# Side-chain changes in a minibinder against an NYN domain-containing protein

The binder covers a long surface on its target, an NYN domain-containing protein. A hydrophobic helical patch with a tryptophan lies at one end, a largely basic strand region at the other, and a polar site between them. The 63-residue minibinder lays two helices across this surface.

Target: MFYKDERLALFIDGSNLYAAAKALGFDIDYKLLRQEFMRRGKLLRAFYYTALLENDEYSPIRPLVDWLHYNGFTMVTKPAKEFTDSQGRRKVKGNMDIELAVDAMELAPRVDHIVLFSGDGDFRPLVESLQRQGVRVSVVSTIRSQPPMIADELRRQADNFIELDELREVIGRPPREPRLEREDAPGSAIQT

Starting binder: MTNEEFDRIYKAAKELYKRLLREFAKAYFEDKDSDEADYLANKILEVLDIVQADGVDKVFDDQ

The two are predicted to dock like this:
Amino acid sequence: MFYKDERLALFIDGSNLYAAAKALGFDIDYKLLRQEFMRRGKLLRAFYYTALLENDEYSPIRPLVDWLHYNGFTMVTKPAKEFTDSQGRRKVKGNMDIELAVDAMELAPRVDHIVLFSGDGDFRPLVESLQRQGVRVSVVSTIRSQPPMIADELRRQADNFIELDELREVIGRPPREPRLEREDAPGSAIQT
Amino acid sequence: MTNEEFDRIYKAAKELYKRLLREFAKAYFEDKDSDEADYLANKILEVLDIVQADGVDKVFDDQ
């Protein structure tokens, strides 16, 4: 459901997508993920949303931000916060949903298609709002995990649902040996 | 998990995160080892996401 000339943008809910891929038993190579979607449309922007662990001195994050930028990603972050949930369990989280939604709404007039990498049902109203602006919305998550990572209301709202397990061979990162061998690209049988 | 245990594990996760960032900078800027830099970049993103998705203790479970 991709049109080669459409203006495309990616919005990646980092921790949610990680959880979906881990539930399926593979790791994502974000460089390969971007390359795959560059083939599917005119990729305008790719945004990666995550929270940072606290740093007290000398924030060393800048080289990673620069690397992501040269690899086509805008990294959007805020500090993670500690809290105690209703069950008394200590958690660390940075909820990026509002930041993602604001960015998507602001970009909507400039794109034809948004790909949302999240199964979180809280995004259903965002998807509906983008659609009312004439933007097509695809959702990437999984129904094949136990439990499924994709909320039913989000899947039903989206114009397309893309099963993450079907992307594994294209965007998956091979396991890295503890002996620091090079990470193999998918399909490379002669890497040593 | 006790509060003391959580504090200890979270501190360890932050130290791992900081170490990976330093190793990434070295691989990328000093060694010019693009394959190692790519691996470390993805690993750092994974650590950030494990902490938020699964919990601090899971940083050390599936590594």
């Amino acid at each position: 459901m991709f049109y080669k000339d459409e203006r495309l943008a990616l919005f990646i809910d980092g921790s949610n997508l990680y959880a979906a891929a881990k539930a399926l038993g593979f790791d994502i190579d974000y460089k390969l993920l971007r390359q795959e979607f560059m083939r599917r449309g005119k990729l305008l922007r790719a945004f990666y949303y995550t929270a940072l662990l606290e740093n007290d001195e000398y924030s060393p994050i800048r080289p990673l931000v620069d690397w992501l930028h040269y690899n086509g990603f805008t990294m959007v972050t805020k500090p993670a916060k500690e809290f105690t949930d209703s069950q008394g369990r200590r958690k660390v989280k940075g909820n990026m949903d509002i930041e993602l939604a604001v960015d998507a709404m602001e970009l909507a007039p400039r794109v034809d298609h948004i790909v949302l990498f999240s199964g979180d049902g809280d995004f259903r109203p965002l998807v509906e709002s983008l659609q009312r602006q004439g933007v097509r919305v695809s959702v990437v998550s999984t129904i094949r995990s136990q439990p499924p990572m994709i909320a039913d209301e989000l899947r039903r709202q989206a114009d397309n649902f893309i099963e993450l397990d079907e992307l594994r061979e294209v965007i998956g990162r091979p396991p890295r040996e503890p002996r620091l061998e090079r990470e193999d690209a998918p399909g490379s049988a002669i890497q040593t | 998990m006790t509060n003391e245990e959580f504090d200890r594990i979270y501190k360890a996760a932050k130290e791992l995160y900081k170490r990976l960032l330093r190793e990434f900078a070295k691989a990328y800027f000093e060694d010019k080892d693009s394959d190692e830099a790519d691996y470390l970049a993805n690993k750092i993103l994974e650590v950030l996401d494990i902490v938020q998705a699964d919990g601090v203790d899971k940083v050390f479970d599936d590594q």

All structures and effects on binding come from a prediction model, so they are plausible estimates rather than measurements. Each variant is made from the reference, the best design up to that point.

## F6I/Y39Q

F6I/Y39Q ranks worse than the starting design. The binder's F6 lies against target R90 and V92, whereas isoleucine reaches only R90. On helix 2, Q39 gives up the tyrosine's contact with target R176, and the binder's E36 loses its salt bridge to that arginine. Losing either ring could be responsible.

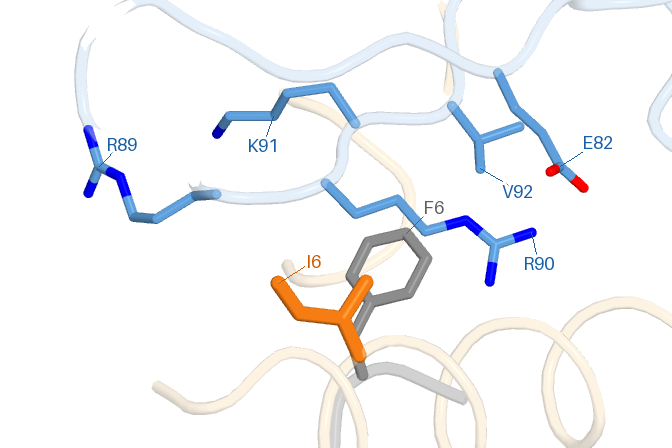
F6I beside target R90 and V92, with the old side chain in gray, the new one in orange and target residues in blue. These views use one predicted model apiece and draw its polar contacts as dashes; only those that persist from model to model count as bonds in the text.

## D7L/Q52R

D7L/Q52R is predicted to destabilize the complex. Leucine cannot keep the aspartate's salt bridge to target R90. The longer arginine at position 52 trades hydrogen bonds with target T50 and the A51 backbone for one with S15, while still holding the G94 backbone. The two effects cannot be separated here.

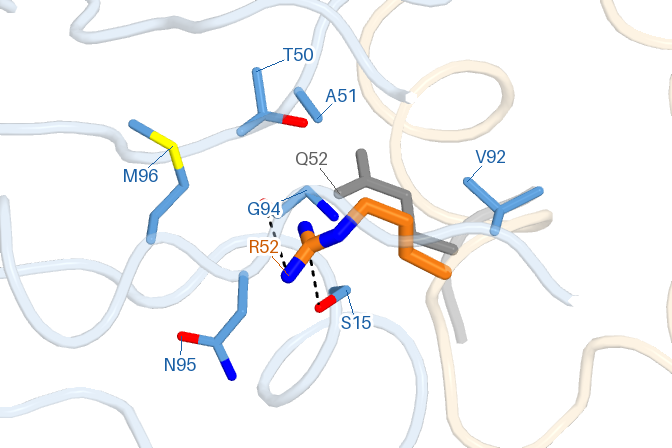
Q52R among target S15, T50, A51 and G94.

## V51L

V51L ranks better and becomes the reference. Valine touches target L53 and V92, and in this model leucine touches only L53, so local contacts do not explain the gain. The binder may settle a little differently, since its F6, Y28 and D33 now reach target K91, D66 and Y70, respectively.

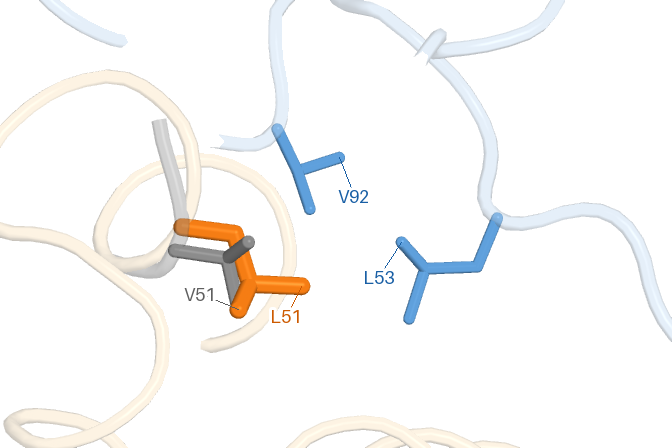
V51L next to target L53 and V92.

## E46R

E46R leaves the ranking essentially unchanged and is not kept. The glutamate pairs with target R173 but sits near the acidic D27, while arginine pairs with D27 instead. Both rest against target Y18, so this looks like an even exchange of salt bridges.

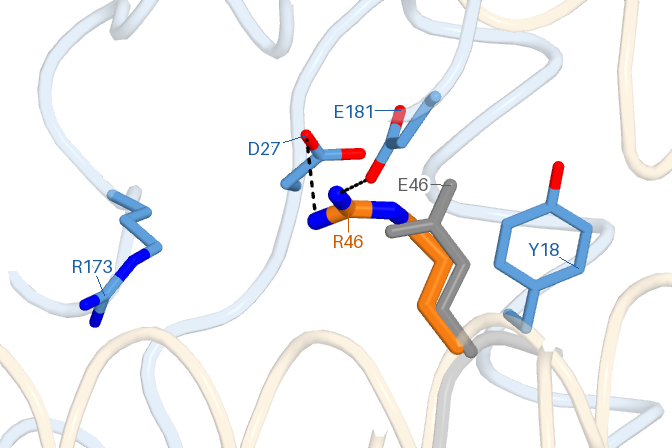
E46R with target Y18, D27 and R173.

## N42H

With N42H, predicted affinity increases, and the mutation is carried forward. Histidine preserves the asparagine's hydrogen bond to the target's Y30 backbone, adds one to R173, and fits against D29, Y30 and R173. The ring probably helps by supplying packing surface while remaining polar enough for this charged site.

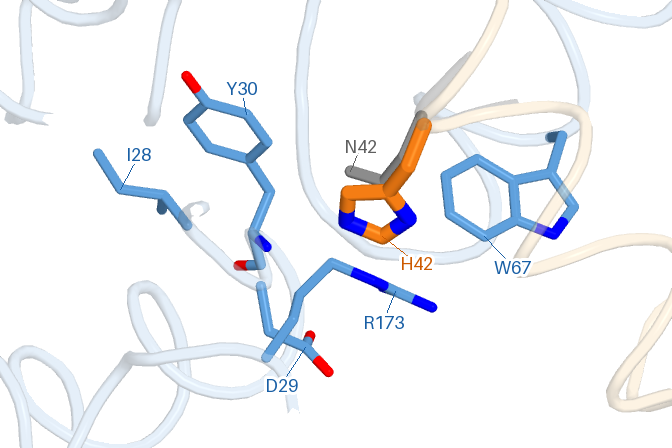
N42H beside target D29, Y30 and R173.

## Y17I

Y17I ranks far lower than the reference. Both side chains touch target L53, but the binder's N3 loses its hold on target G88 and R90. A shorter, branched residue may support helix 1 less well, although the contacts hardly account for so large a drop.

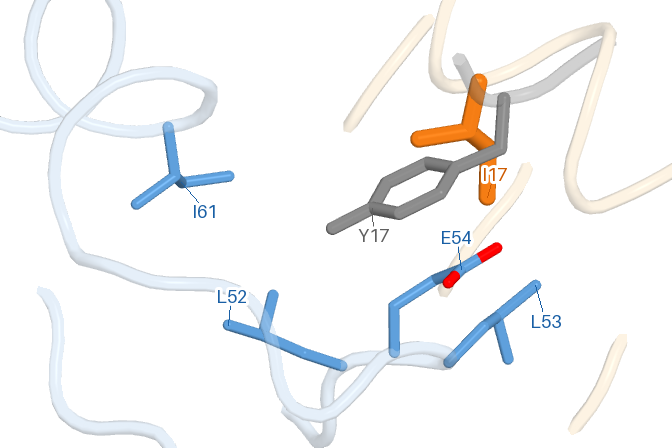
Y17I near target L52, L53 and I61.

## Y28R

Y28R comes out far behind in the prediction. The tyrosine spans target P63, D66 and W67, of which arginine retains only W67. The pose shifts, and the binder's F29 and K32 lose their links to target P63 and W67. The flat aromatic ring apparently helps seat this end of the binder.

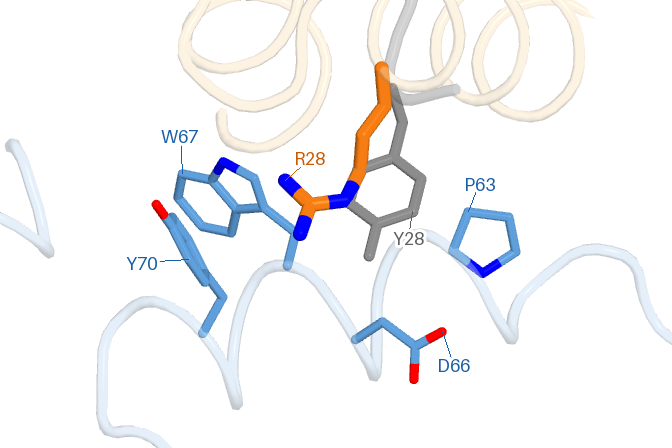
Y28R against target P63, D66 and W67.

## E46R/D54E

E46R/D54E ranks higher and is the new reference. The binder's D54 only grazes target Y18, but the longer glutamate forms a salt bridge with K22. The binder's R46 stays against target Y18, now near the like charges of R173 and R176. Since E46R alone made no difference, D54E is the likelier contributor, though that comparison predates N42H.

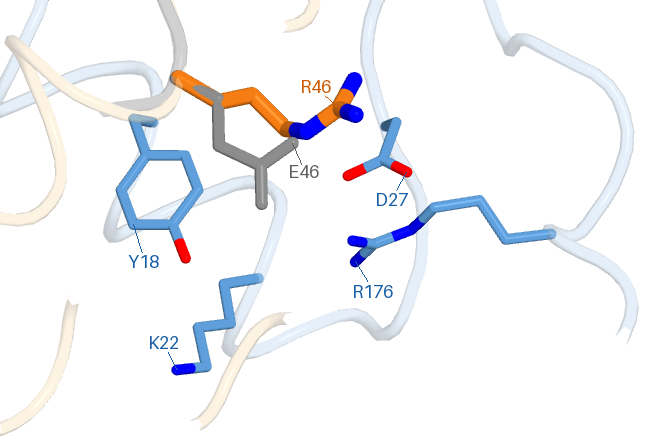
E46R with target Y18, K22, D27 and R176.

## Y10L

Y10L ranks level with the reference, which stays as it is. Leucine meets target E82 and V92 just as tyrosine does, suggesting that hydrophobic bulk suffices here without a ring or hydroxyl.

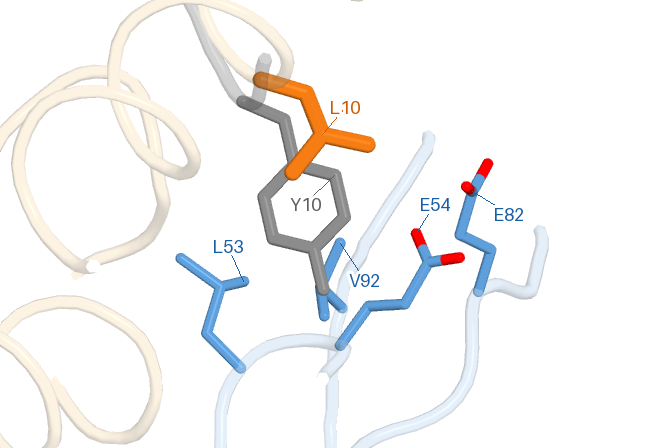
Y10L alongside target E82 and V92.

## A41N

Predicted affinity decreases with A41N. Either residue contacts target W67, but asparagine brings an amide to a hydrophobic patch, where shedding water is probably costly. Farther away, the binder's F6 also loses target K91 and V92.

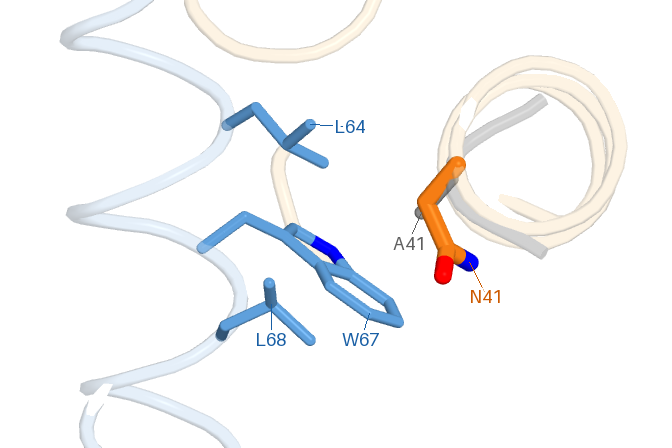
A41N facing target L64, W67 and L68.

## F24W

F24W is predicted to destabilize the complex severely. Tryptophan meets the same target residues as phenylalanine: P63, L64 and W67. Its neighbours suffer, however, as the binder's Y28, F29 and K32 lose contacts with target D66, P63 and W67, respectively. The larger ring may wedge this end of the interface apart.

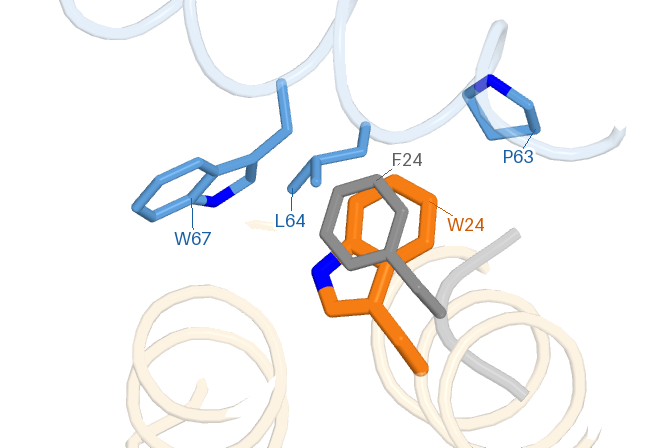
F24W over target P63, L64 and W67.

## Q52N

Q52N makes little difference to the ranking, so glutamine stays. Asparagine keeps the hydrogen bond to the target's G94 backbone and adds one to the A51 backbone, perhaps offsetting the packing it loses against S15, A51 and K93.

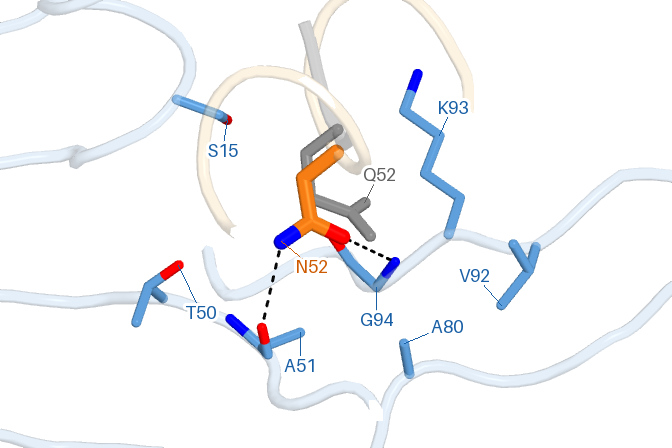
Q52N among target S15, A51, K93 and G94.

## F6L/L21P

F6L/L21P ranks worse. The pose changes, and position 6 leaves target R90, K91 and V92 for R89. Position 21 keeps target P60 but loses I61. Proline lacks the backbone NH that a helix relies on and may distort helix 1, though removing the phenylalanine could matter as much.

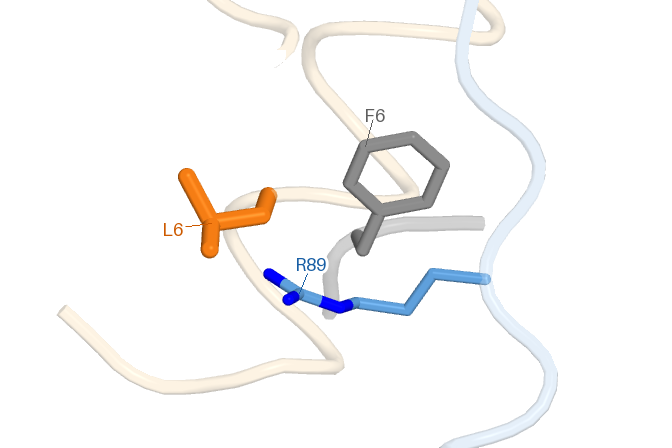
F6L near target R89, with the old binder superimposed on the new pose.

## I50V

Predicted affinity holds steady with I50V, and the reference is unchanged. Valine still reaches target Y18, so the isoleucine's extra carbon seems to add little.

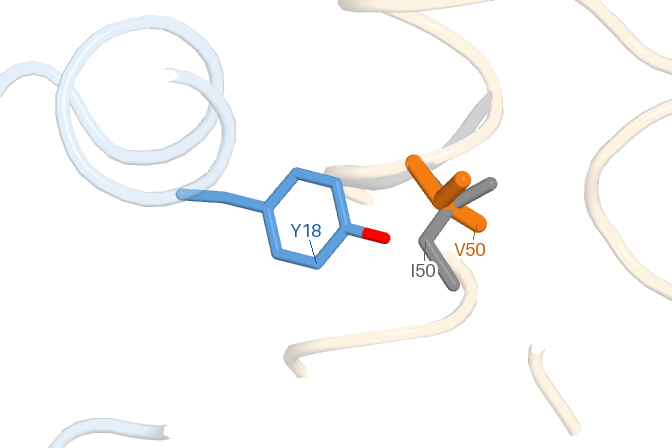
I50V beside target Y18.

## K18Y

K18Y comes out about even and is not retained. The binder's lysine has no consistent partner on the target, while tyrosine reaches P60. This added contact may be too peripheral to matter.

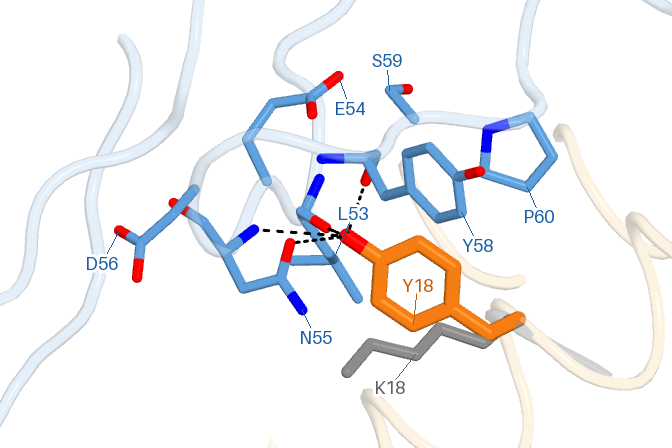
K18Y by the target loop running from L53 to P60.

## F6W

F6W ranks about the same as the reference, so phenylalanine remains. Tryptophan keeps target R90, K91 and V92, reaches E82 and hydrogen-bonds to the R90 backbone. There is evidently room for a larger ring, but the extra contacts bring no predicted benefit.

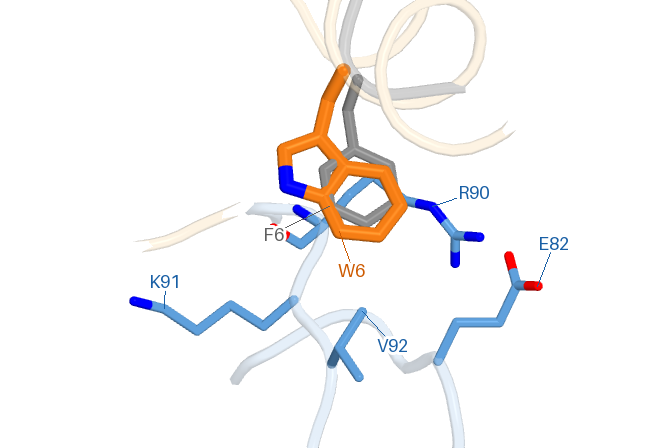
F6W against target E82, R90, K91 and V92.

## A37L/D38E

A37L/D38E comes out behind in the prediction. Leucine makes fuller contact with target W67 than alanine does. Glutamate at position 38 keeps the aspartate's salt bridge to target K31 but loses the one to R173. That loss or crowding around W67 could explain the result.

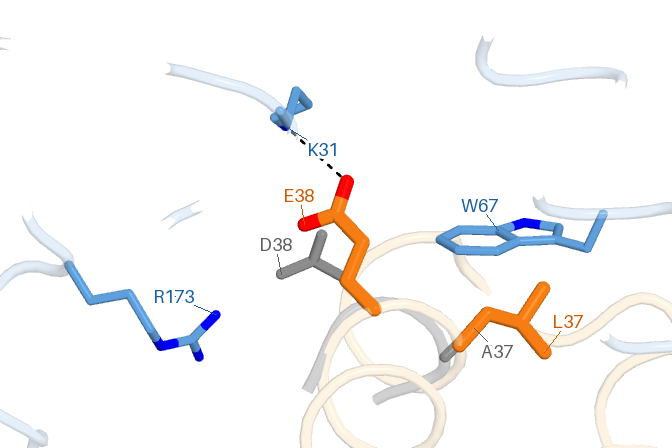
D38E and A37L with target K31, W67 and R173.

## N42H/E46R/V51L/D54E

The best design combines N42H/E46R/V51L/D54E. It ranks far better than the start, and its interface is predicted with confidence.

Final binder: MTNEEFDRIYKAAKELYKRLLREFAKAYFEDKDSDEADYLAHKILRVLDILQAEGVDKVFDDQ

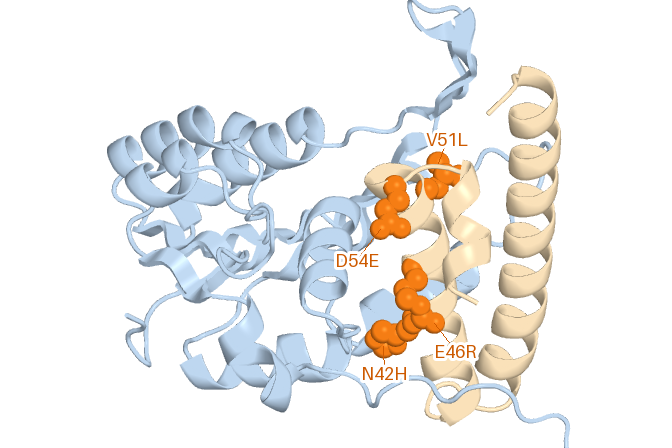
The final complex, with the target in pale blue, the binder in pale orange and side chains that differ from the start as orange spheres.

## What the predictions favor against this target

The hydrophobic patch around target P63, L64 and W67 appears to demand a close fit. The predictions favor phenylalanine at binder position 24, tyrosine at 28 and a small, nonpolar alanine at 41. Beside target L53, they prefer tyrosine at binder position 17 and leucine at 51.

Along the polar surface, they favor histidine at 42, against target Y30 and R173, and probably glutamate at 54, long enough to reach target K22. Either amide serves at 52. The binder's L45 and D49 also sit in the interface, the latter hydrogen-bonded to target S15, Y48 and T50, but neither is varied. An aromatic residue at 6 and aspartates at 7 and 38 look worth keeping, although the evidence against replacing them comes from paired mutations. Binder positions 10, 18, 46 and 50 tolerate the substitutions tried.

The changes to avoid, going by these predictions, are a larger ring at 24, loss of the ring at 17 or 28, an amide at 41 and, probably, proline within helix 1.